The target is a thioredoxin-dependent peroxiredoxin from Actinomycetes, possibly a single domain of it.

Target sequence: MDGQRLEVGDKAPDFCLPDADGNEVCLKDLGRVLIYVYPAAMTPGCTTETCDFNAASEDFDTAGMKIVGLSPDSPEKLAKFRDKYDISFPLLSDPSKETLTAYGAFGEKKNYGKVVQGVIRSTFVVEADGTLSFARYNVRAKGHVNMVAGLLDVDLTEQPGA

Starting minibinder sequence: QEEYEEEGENIYEWMRRLRRKHPRLYNYILNFYREHGYEGSLEDFVVYMGFADYSVDDLEEMYEKYFQ

Folding the sequences together gives this model.
């Protein structure tokens, strides 16, 4: 059911998407992976979230979890974003929004009485067998990495976003 | 929880507060909008891109940290 929110226990929608260098990255090859969804590179919220995940990425790896980012930005824009902030994990490009929609992360969003169709900031964990084990929709960038690490029992050696 | 307690605030009031309190951030967003090619109003755009997910002050805090 395209555009519906996923629940823990669901089979995560498959994808093969280009990274910032245009190389294909497929879900099936990532093993256990945290996928964070954000609306747009080079915006303050998305930069905060991405830099906070980047600072924690080795701690997530120690806990057995890779990190990837997912947005509708072009690979070229993602390459600039990665290079500016020295991001160590893949930033995946979904310009068609098909994967975002399959994850329930593109749809109606409302702020201050204004409703638009847009990307819903979300975080997922997909197990190596393809099963969704964590899903949070409508997340806020500030403090999110600390909250997620706590919920996933990831011990952080750096404290991002104080 | 200031953003939850601003009853009656609409996107135009949020935009006006942003422009008044944080003109550099407002200009950044305006330039982003002009370069993006989005087919909608600036007010739709700030919701679409996630700028309006935050109070103007929280957005400014994040902007100052990474965009100086």
């Amino acid at each position: 059911m395209d555009g519906q929110r996923l629940e823990v226990g669901d089979k995560a929608p498959d994808f093969c998407l280009p990274d910032a260098d245009g190389n294909e990255v497929c879900l099936k090859d990532l093993g256990r992976v945290l996928i964070y969804v954000y609306p747009a590179a080079m915006t303050p919220g998305c930069t905060t979230e991405t830099c906070d995940f980047n600072a924690a990425s080795e701690d997530f790896d120690t806990a057995g979890m890779k990190i990837v980012g997912l947005s509708p930005d072009s690979p070229e824009k993602l390459a600039k974003f990665r290079d500016k902030y020295d991001i160590s994990f893949p930033l995946l490009s979904d310009p068609s929004k098909e994967t975002l929609t399959a994850y329930g992360a593109f749809g109606e969003k409302k702020n201050y009485g204004k409703v638009v169709q847009g990307v819903i900031r979300s975080t997922f964990v997909v197990e190596a067998d393809g099963t969704l084990s964590f899903a949070r929709y409508n997340v806020r960038a500030k403090g999110h990495v600390n909250m997620v690490a706590g919920l996933l029992d990831v011990d952080l050696t750096e404290q991002p976003g104080a | 929880q200031e953003e939850y307690e601003e009853e009656g605030e609409n996107i135009y009031e949020w935009m006006r507060r942003l422009r008044r309190k944080h003109p550099r951030l407002y200009n950044y967003i305006l330039n982003f909008y002009r370069e993006h090619g989005y087919e909608g109003s600036l007010e739709d755009f700030v919701v679409y891109m996630g700028f309006a997910d935050y109070s103007v002050d929280d957005l400014e805090e994040m902007y100052e940290k990474y965009f100086q």

All structures and outcomes here are computed rather than measured, and real binding may differ.

Trial 1 introduces Asp44Glu/Tyr48Phe/Ala52Asp/Met62Leu, and the predicted binding outlook is strongly negative. In the starting design, Asp44 forms a salt bridge with target Lys114, Tyr48 rests against target Gln117 and Gly118, Ala52 meets target Tyr112, and Met62 covers target Pro44, Gly45 and Thr48. The variant cannot be placed reliably on the target, so the loss cannot be traced to any one substitution. The starting design remains the running best.

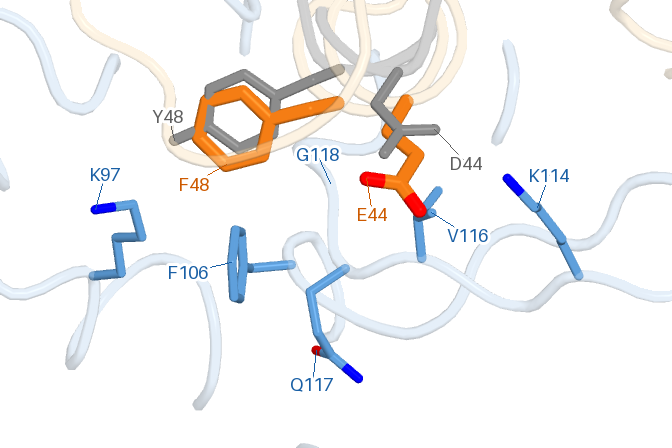
Tyr48Phe and Asp44Glu near target Lys114, Val116, Gln117 and Gly118, with old side chains gray, new ones orange and target residues blue. These views use one predicted model apiece and draw its polar contacts as dashes; some don't hold up in repeat predictions, and the text doesn't count them.

In trial 2 the binder is altered by Asn31Asp, which leaves its predicted grip about as it was. Neither side chain, in the second helix, makes lasting contact with the target. Binder Tyr54 loses its hydrogen bond to target Arg121 at no evident cost. The substitution is not retained.

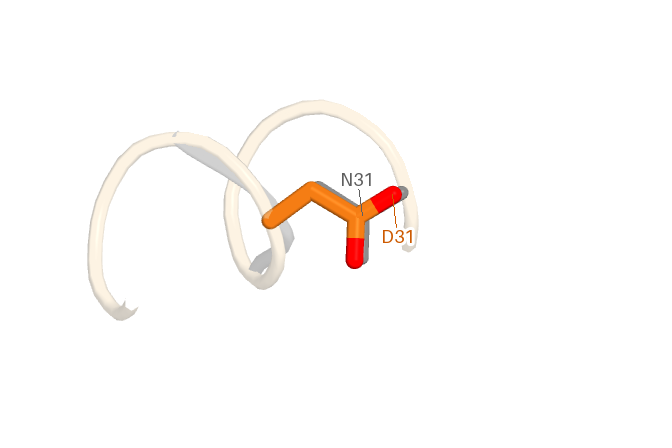
Asn31Asp, with no target residue close enough to draw.

For Glu3Gln, trial 3 predicts essentially no change in binding. This N-terminal loop position does not engage the target with or without its negative charge, and Glu3 stays.

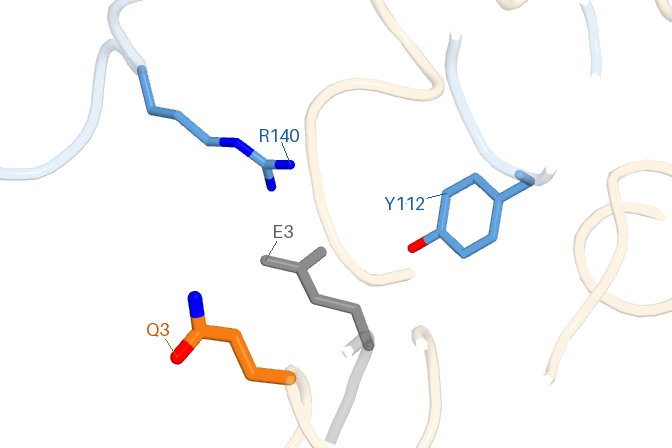
Glu3Gln with target Tyr112 and Arg140.

Trial 4 tests Tyr48Val, and the predicted outlook is positive. In the binder's third helix, the aromatic ring against target Gln117 and Gly118 gives way to a short, branched side chain against target Val116. Hydrophobic contact between the valines may suit this strand of the target. The variant becomes the running best.

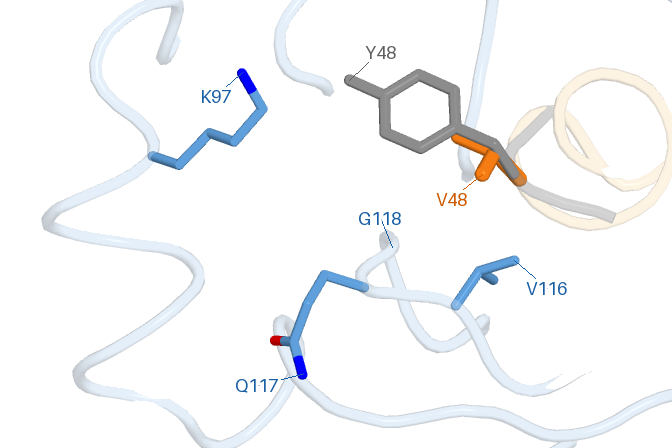
Tyr48Val beside target Val116, Gln117 and Gly118.

Trial 5 alters the binder by Trp14Tyr/Tyr54Asp, tightening its predicted grip. Tyr14 keeps the contact that tryptophan made with target Tyr112. In the loop before the binder's last helix, Tyr54 touched target Gly45 and Ala141 and hydrogen-bonded to target Arg121 and the Ala141 backbone. Asp54 instead lies against target Arg140 and Ala141 and bonds to the backbone of Ala141 and Lys142. Binder Gly50 gains a backbone hydrogen bond to target Arg121, while binder Tyr66 loses one to target Tyr85.

A short carboxylate plausibly suits backbone amides flanked by basic residues, although the effects of the two substitutions are not separated. Both are carried forward.

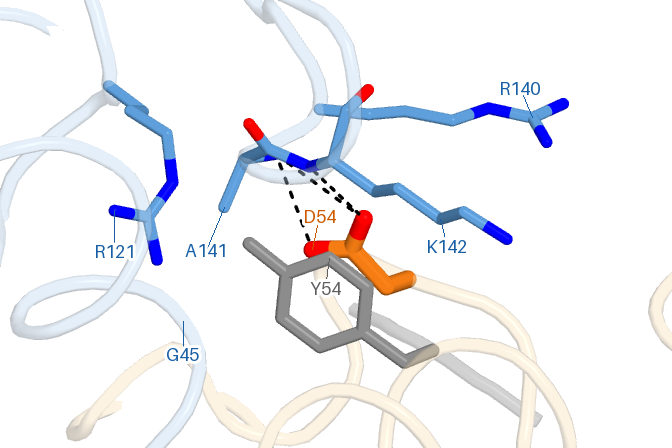
Tyr54Asp among target Arg121, Arg140, Ala141 and Lys142.

For Glu39Pro/Met62Gln/Tyr63Leu/Glu64Lys, trial 6 predicts much weaker binding. Binder positions 39 and 64 stay off the interface, and Leu63 meets target Pro44 as tyrosine did. In the running best, Met62 reaches from target Pro44, Gly45 and Thr48 to Ala141 and Lys142. Gln62 hydrogen-bonds to the Gly45 backbone but no longer reaches Ala141 or Lys142, and binder Leu59 loses target Pro44. Reduced hydrophobic coverage may contribute, though no substitution is isolated. All are discarded.

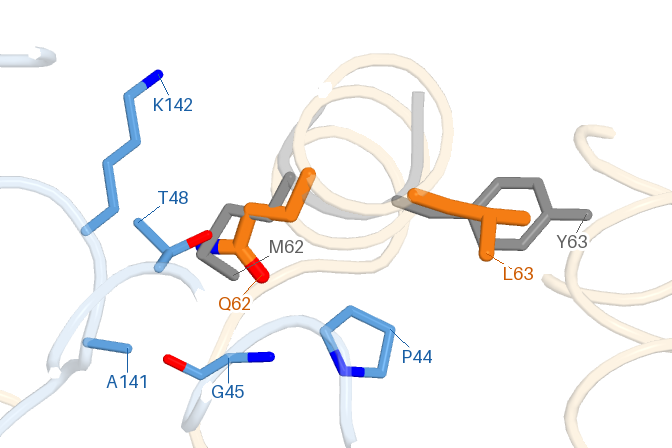
Met62Gln and Tyr63Leu near target Pro44, Gly45, Thr48, Ala141 and Lys142.

With Ser55Pro in trial 7, the predicted outlook is neutral. The loop serine only grazes target Tyr112, whereas proline rests against target Arg140. The new contact brings no clear benefit, and the running best is unchanged.

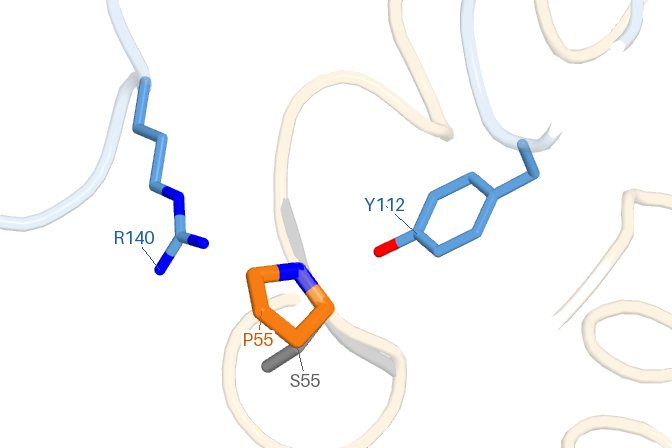
Ser55Pro with target Tyr112 and Arg140.

Trial 8 alters the binder by Ile11Phe, and its modelled grip loosens. Ile11, in the first helix, lies against target Tyr112 and Lys114 and forms a backbone-to-backbone hydrogen bond with Tyr112. Phe11 still touches Tyr112 but loses that bond and the Lys114 contact. The bulkier ring probably prevents the backbones from approaching closely, and new contacts elsewhere, including a hydrogen bond from binder Asp44 to target Asn111, do not compensate. Ile11 is kept.

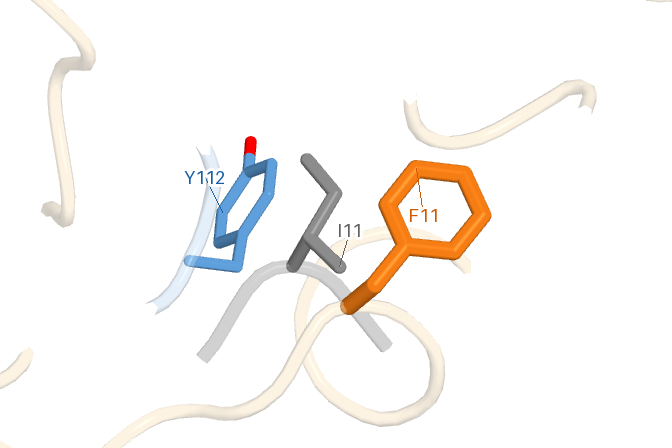
Ile11Phe at target Tyr112, with the old binder laid onto the new pose.

For Glu61Asp, trial 9 predicts little change in binding. Both acids form a salt bridge from the binder's last helix to target Lys142, whose flexible side chain can presumably accommodate either length. Glu61 remains.

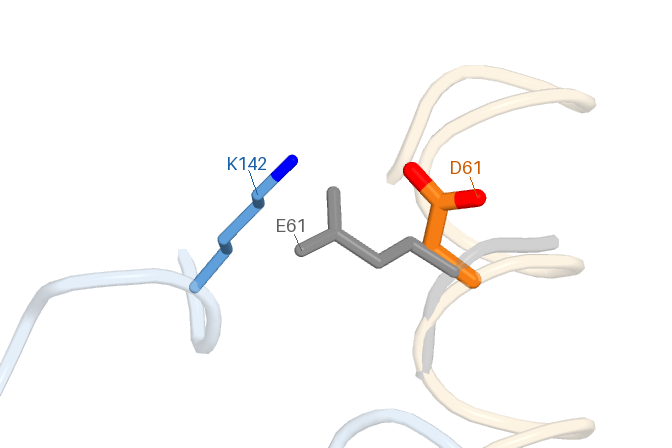
Glu61Asp facing target Lys142.

Trial 10 introduces Phe51Gln/Tyr63Phe, for which the predicted outlook is strongly negative. Binder loop residue Phe51 lies against target Thr43 and Pro44, and Tyr63 also meets Pro44. Gln51 instead touches target Asn111 and makes a backbone hydrogen bond to target Lys109, while Phe63 has no persistent partner. The binder shifts on the target, and its Ile11 loses the backbone bond to target Tyr112. Removing a hydrophobic anchor at position 51 is a plausible cause, but the lost hydroxyl at position 63 may also matter. Neither substitution is retained.

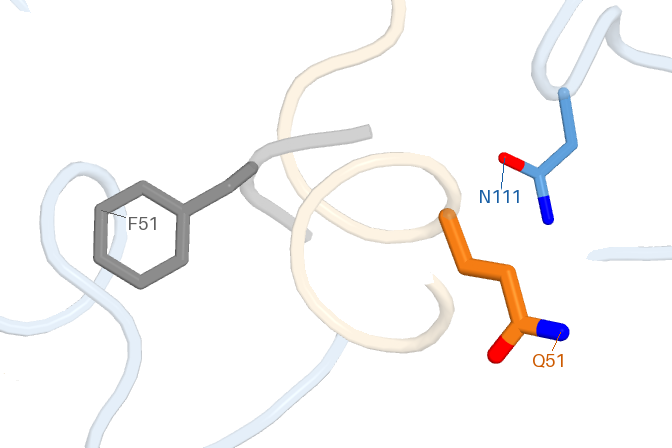
Phe51Gln near target Asn111, with the old binder laid onto the new pose.

In trial 11 the binder is altered by Asn31Asp/Ser55Pro, and its predicted grip holds steady. As in the separate trials, Asp31 stays clear of the target and Pro55 meets target Arg140. The running best stands.

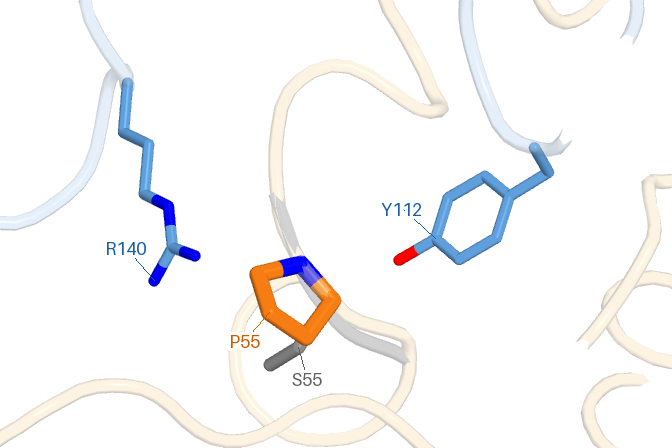
Ser55Pro beside target Arg140 and Tyr112.

For Tyr4Phe/Glu39Lys/Val48Tyr/Ser55Pro, trial 12 predicts stronger binding. Phe4 and Pro55 both rest against target Arg140, replacing residues that only brushed target Tyr112. Position 48 returns to tyrosine, exchanging target Val116 for Gly118, and Lys39 makes no lasting contact. Binder Tyr28 gains target Pro44, while binder Gly50 loses its bond to target Arg121.

Nonpolar rings along the arginine side chain may help, but Pro55 alone was neutral, and no single substitution can be credited. Valine's earlier advantage at position 48 is either dependent on context or outweighed here. This variant becomes the running best.

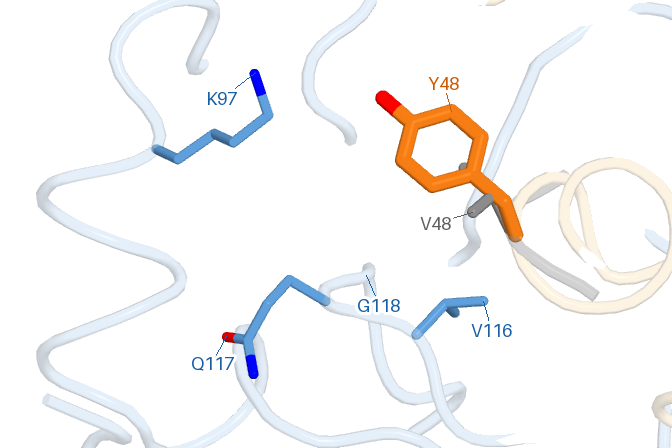
Val48Tyr near target Val116, Gln117 and Gly118.

Trial 13 tests Glu2Gly, and the predicted outlook is neutral. Neither residue engages the target from the binder's N-terminal loop, so removing the side chain costs no contact. The substitution is not adopted.

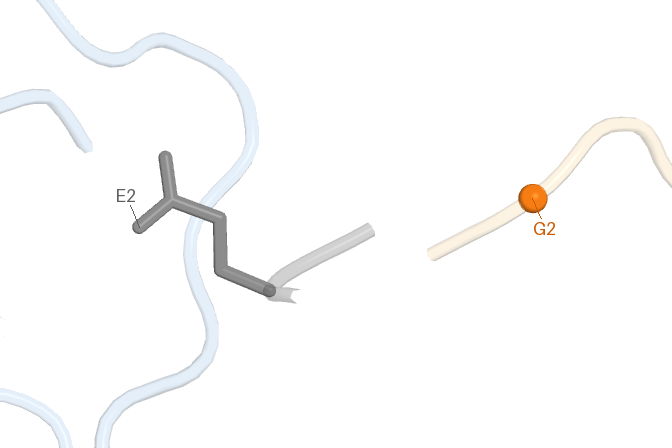
Glu2Gly, with the old binder laid onto the new pose and no target residue close enough to draw.

Trial 14 alters the binder by Glu2Met/Phe4Ile/Glu7Asp/Phe32Tyr, leaving its expected grip much the same. Binder positions 2 and 7 remain off the interface. Ile4 gives up target Arg140 and only skims target Tyr112. In the second helix, Tyr32 preserves phenylalanine's contact with target Thr43 and adds a hydrogen bond to target Lys77, while binder Tyr28 loses target Pro44. These changes may offset one another or may each matter little. None is carried forward.

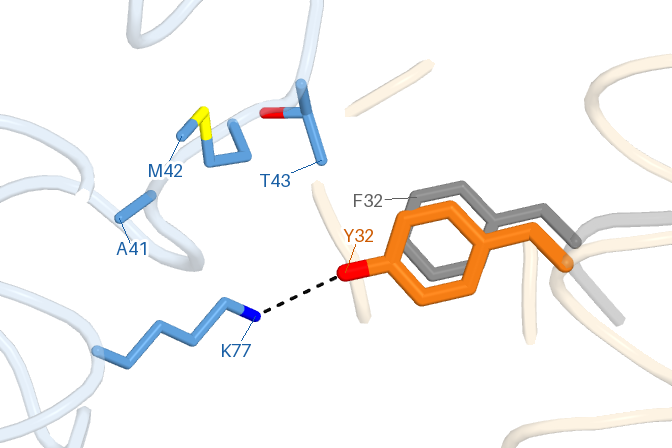
Phe32Tyr near target Met42, Thr43 and Lys77.

For Met62Leu, trial 15 predicts weaker binding. Leucine retains target Pro44, Thr48 and Lys142 but loses Gly45 and Ala141, and the restored bond from binder Gly50 to target Arg121 does not make up for it. Hydrophobicity alone therefore seems insufficient: methionine's long, unbranched chain probably fills the space between the target's helix and loop more completely. This is consistent with the poor results for leucine and glutamine in trials 1 and 6. Met62 stays.

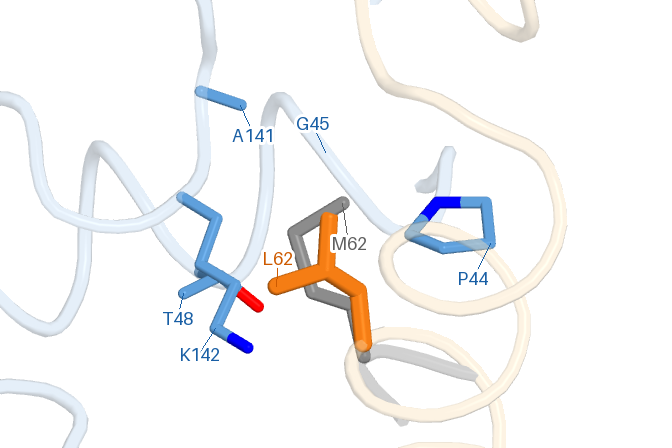
Met62Leu among target Pro44, Gly45, Thr48, Ala141 and Lys142.

With Tyr38Phe in trial 16, the predicted outlook is neutral. The loop tyrosine makes only marginal contact with target Val116, and phenylalanine makes none that persists. Binder Glu5 regains a contact with target Tyr112 without clear benefit, and the running best is unchanged.

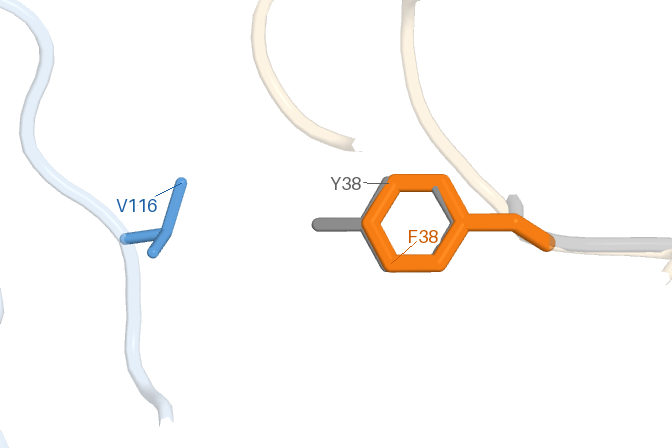
Tyr38Phe with target Val116.

The overall best is the design from trial 12, which carries Tyr4Phe/Trp14Tyr/Glu39Lys/Tyr54Asp/Ser55Pro relative to the start. Its interface is modelled with confidence, and its predicted binding is far better than that of the starting design.

Final sequence: QEEFEEEGENIYEYMRRLRRKHPRLYNYILNFYREHGYKGSLEDFVVYMGFADDPVDDLEEMYEKYFQ

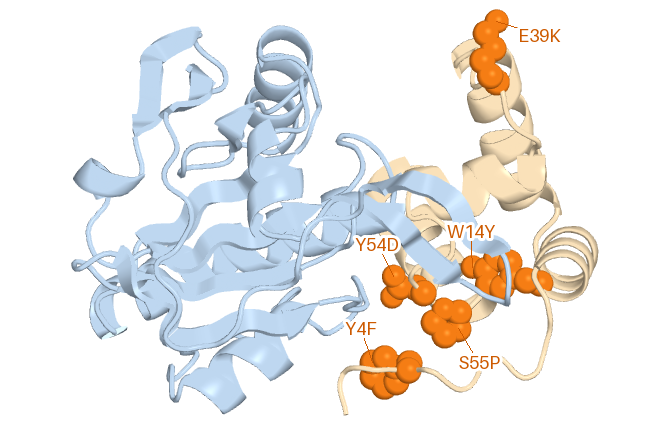
The final complex, with the target pale blue, the binder pale orange and side chains that differ from the start as orange spheres.

The predictions favor a binder that covers target Thr43 through Thr48 with hydrophobic and aromatic side chains. Binder Phe51, Leu59, Met62, Tyr63, Tyr66 and Phe67 supply most of this coverage, with the clearest evidence for a long, flexible methionine at position 62. At target Tyr112 and Lys114, they favor isoleucine at binder position 11, which permits backbone pairing, supported by Tyr14 and the Asp44 salt bridge. Binder position 48 accommodates valine or tyrosine.

The target's basic residues are matched by acids: binder Asp53 pairs with target Lys109 and Arg121, Asp54 bonds to the backbone of target Ala141 and Lys142, and Asp58 and either acid at position 61 pair with Lys142. The predictions disfavor phenylalanine at binder position 11, leucine at position 62 and, on evidence from combined substitutions only, glutamine at positions 51 and 62. Isolated changes away from the interface offer little predicted gain.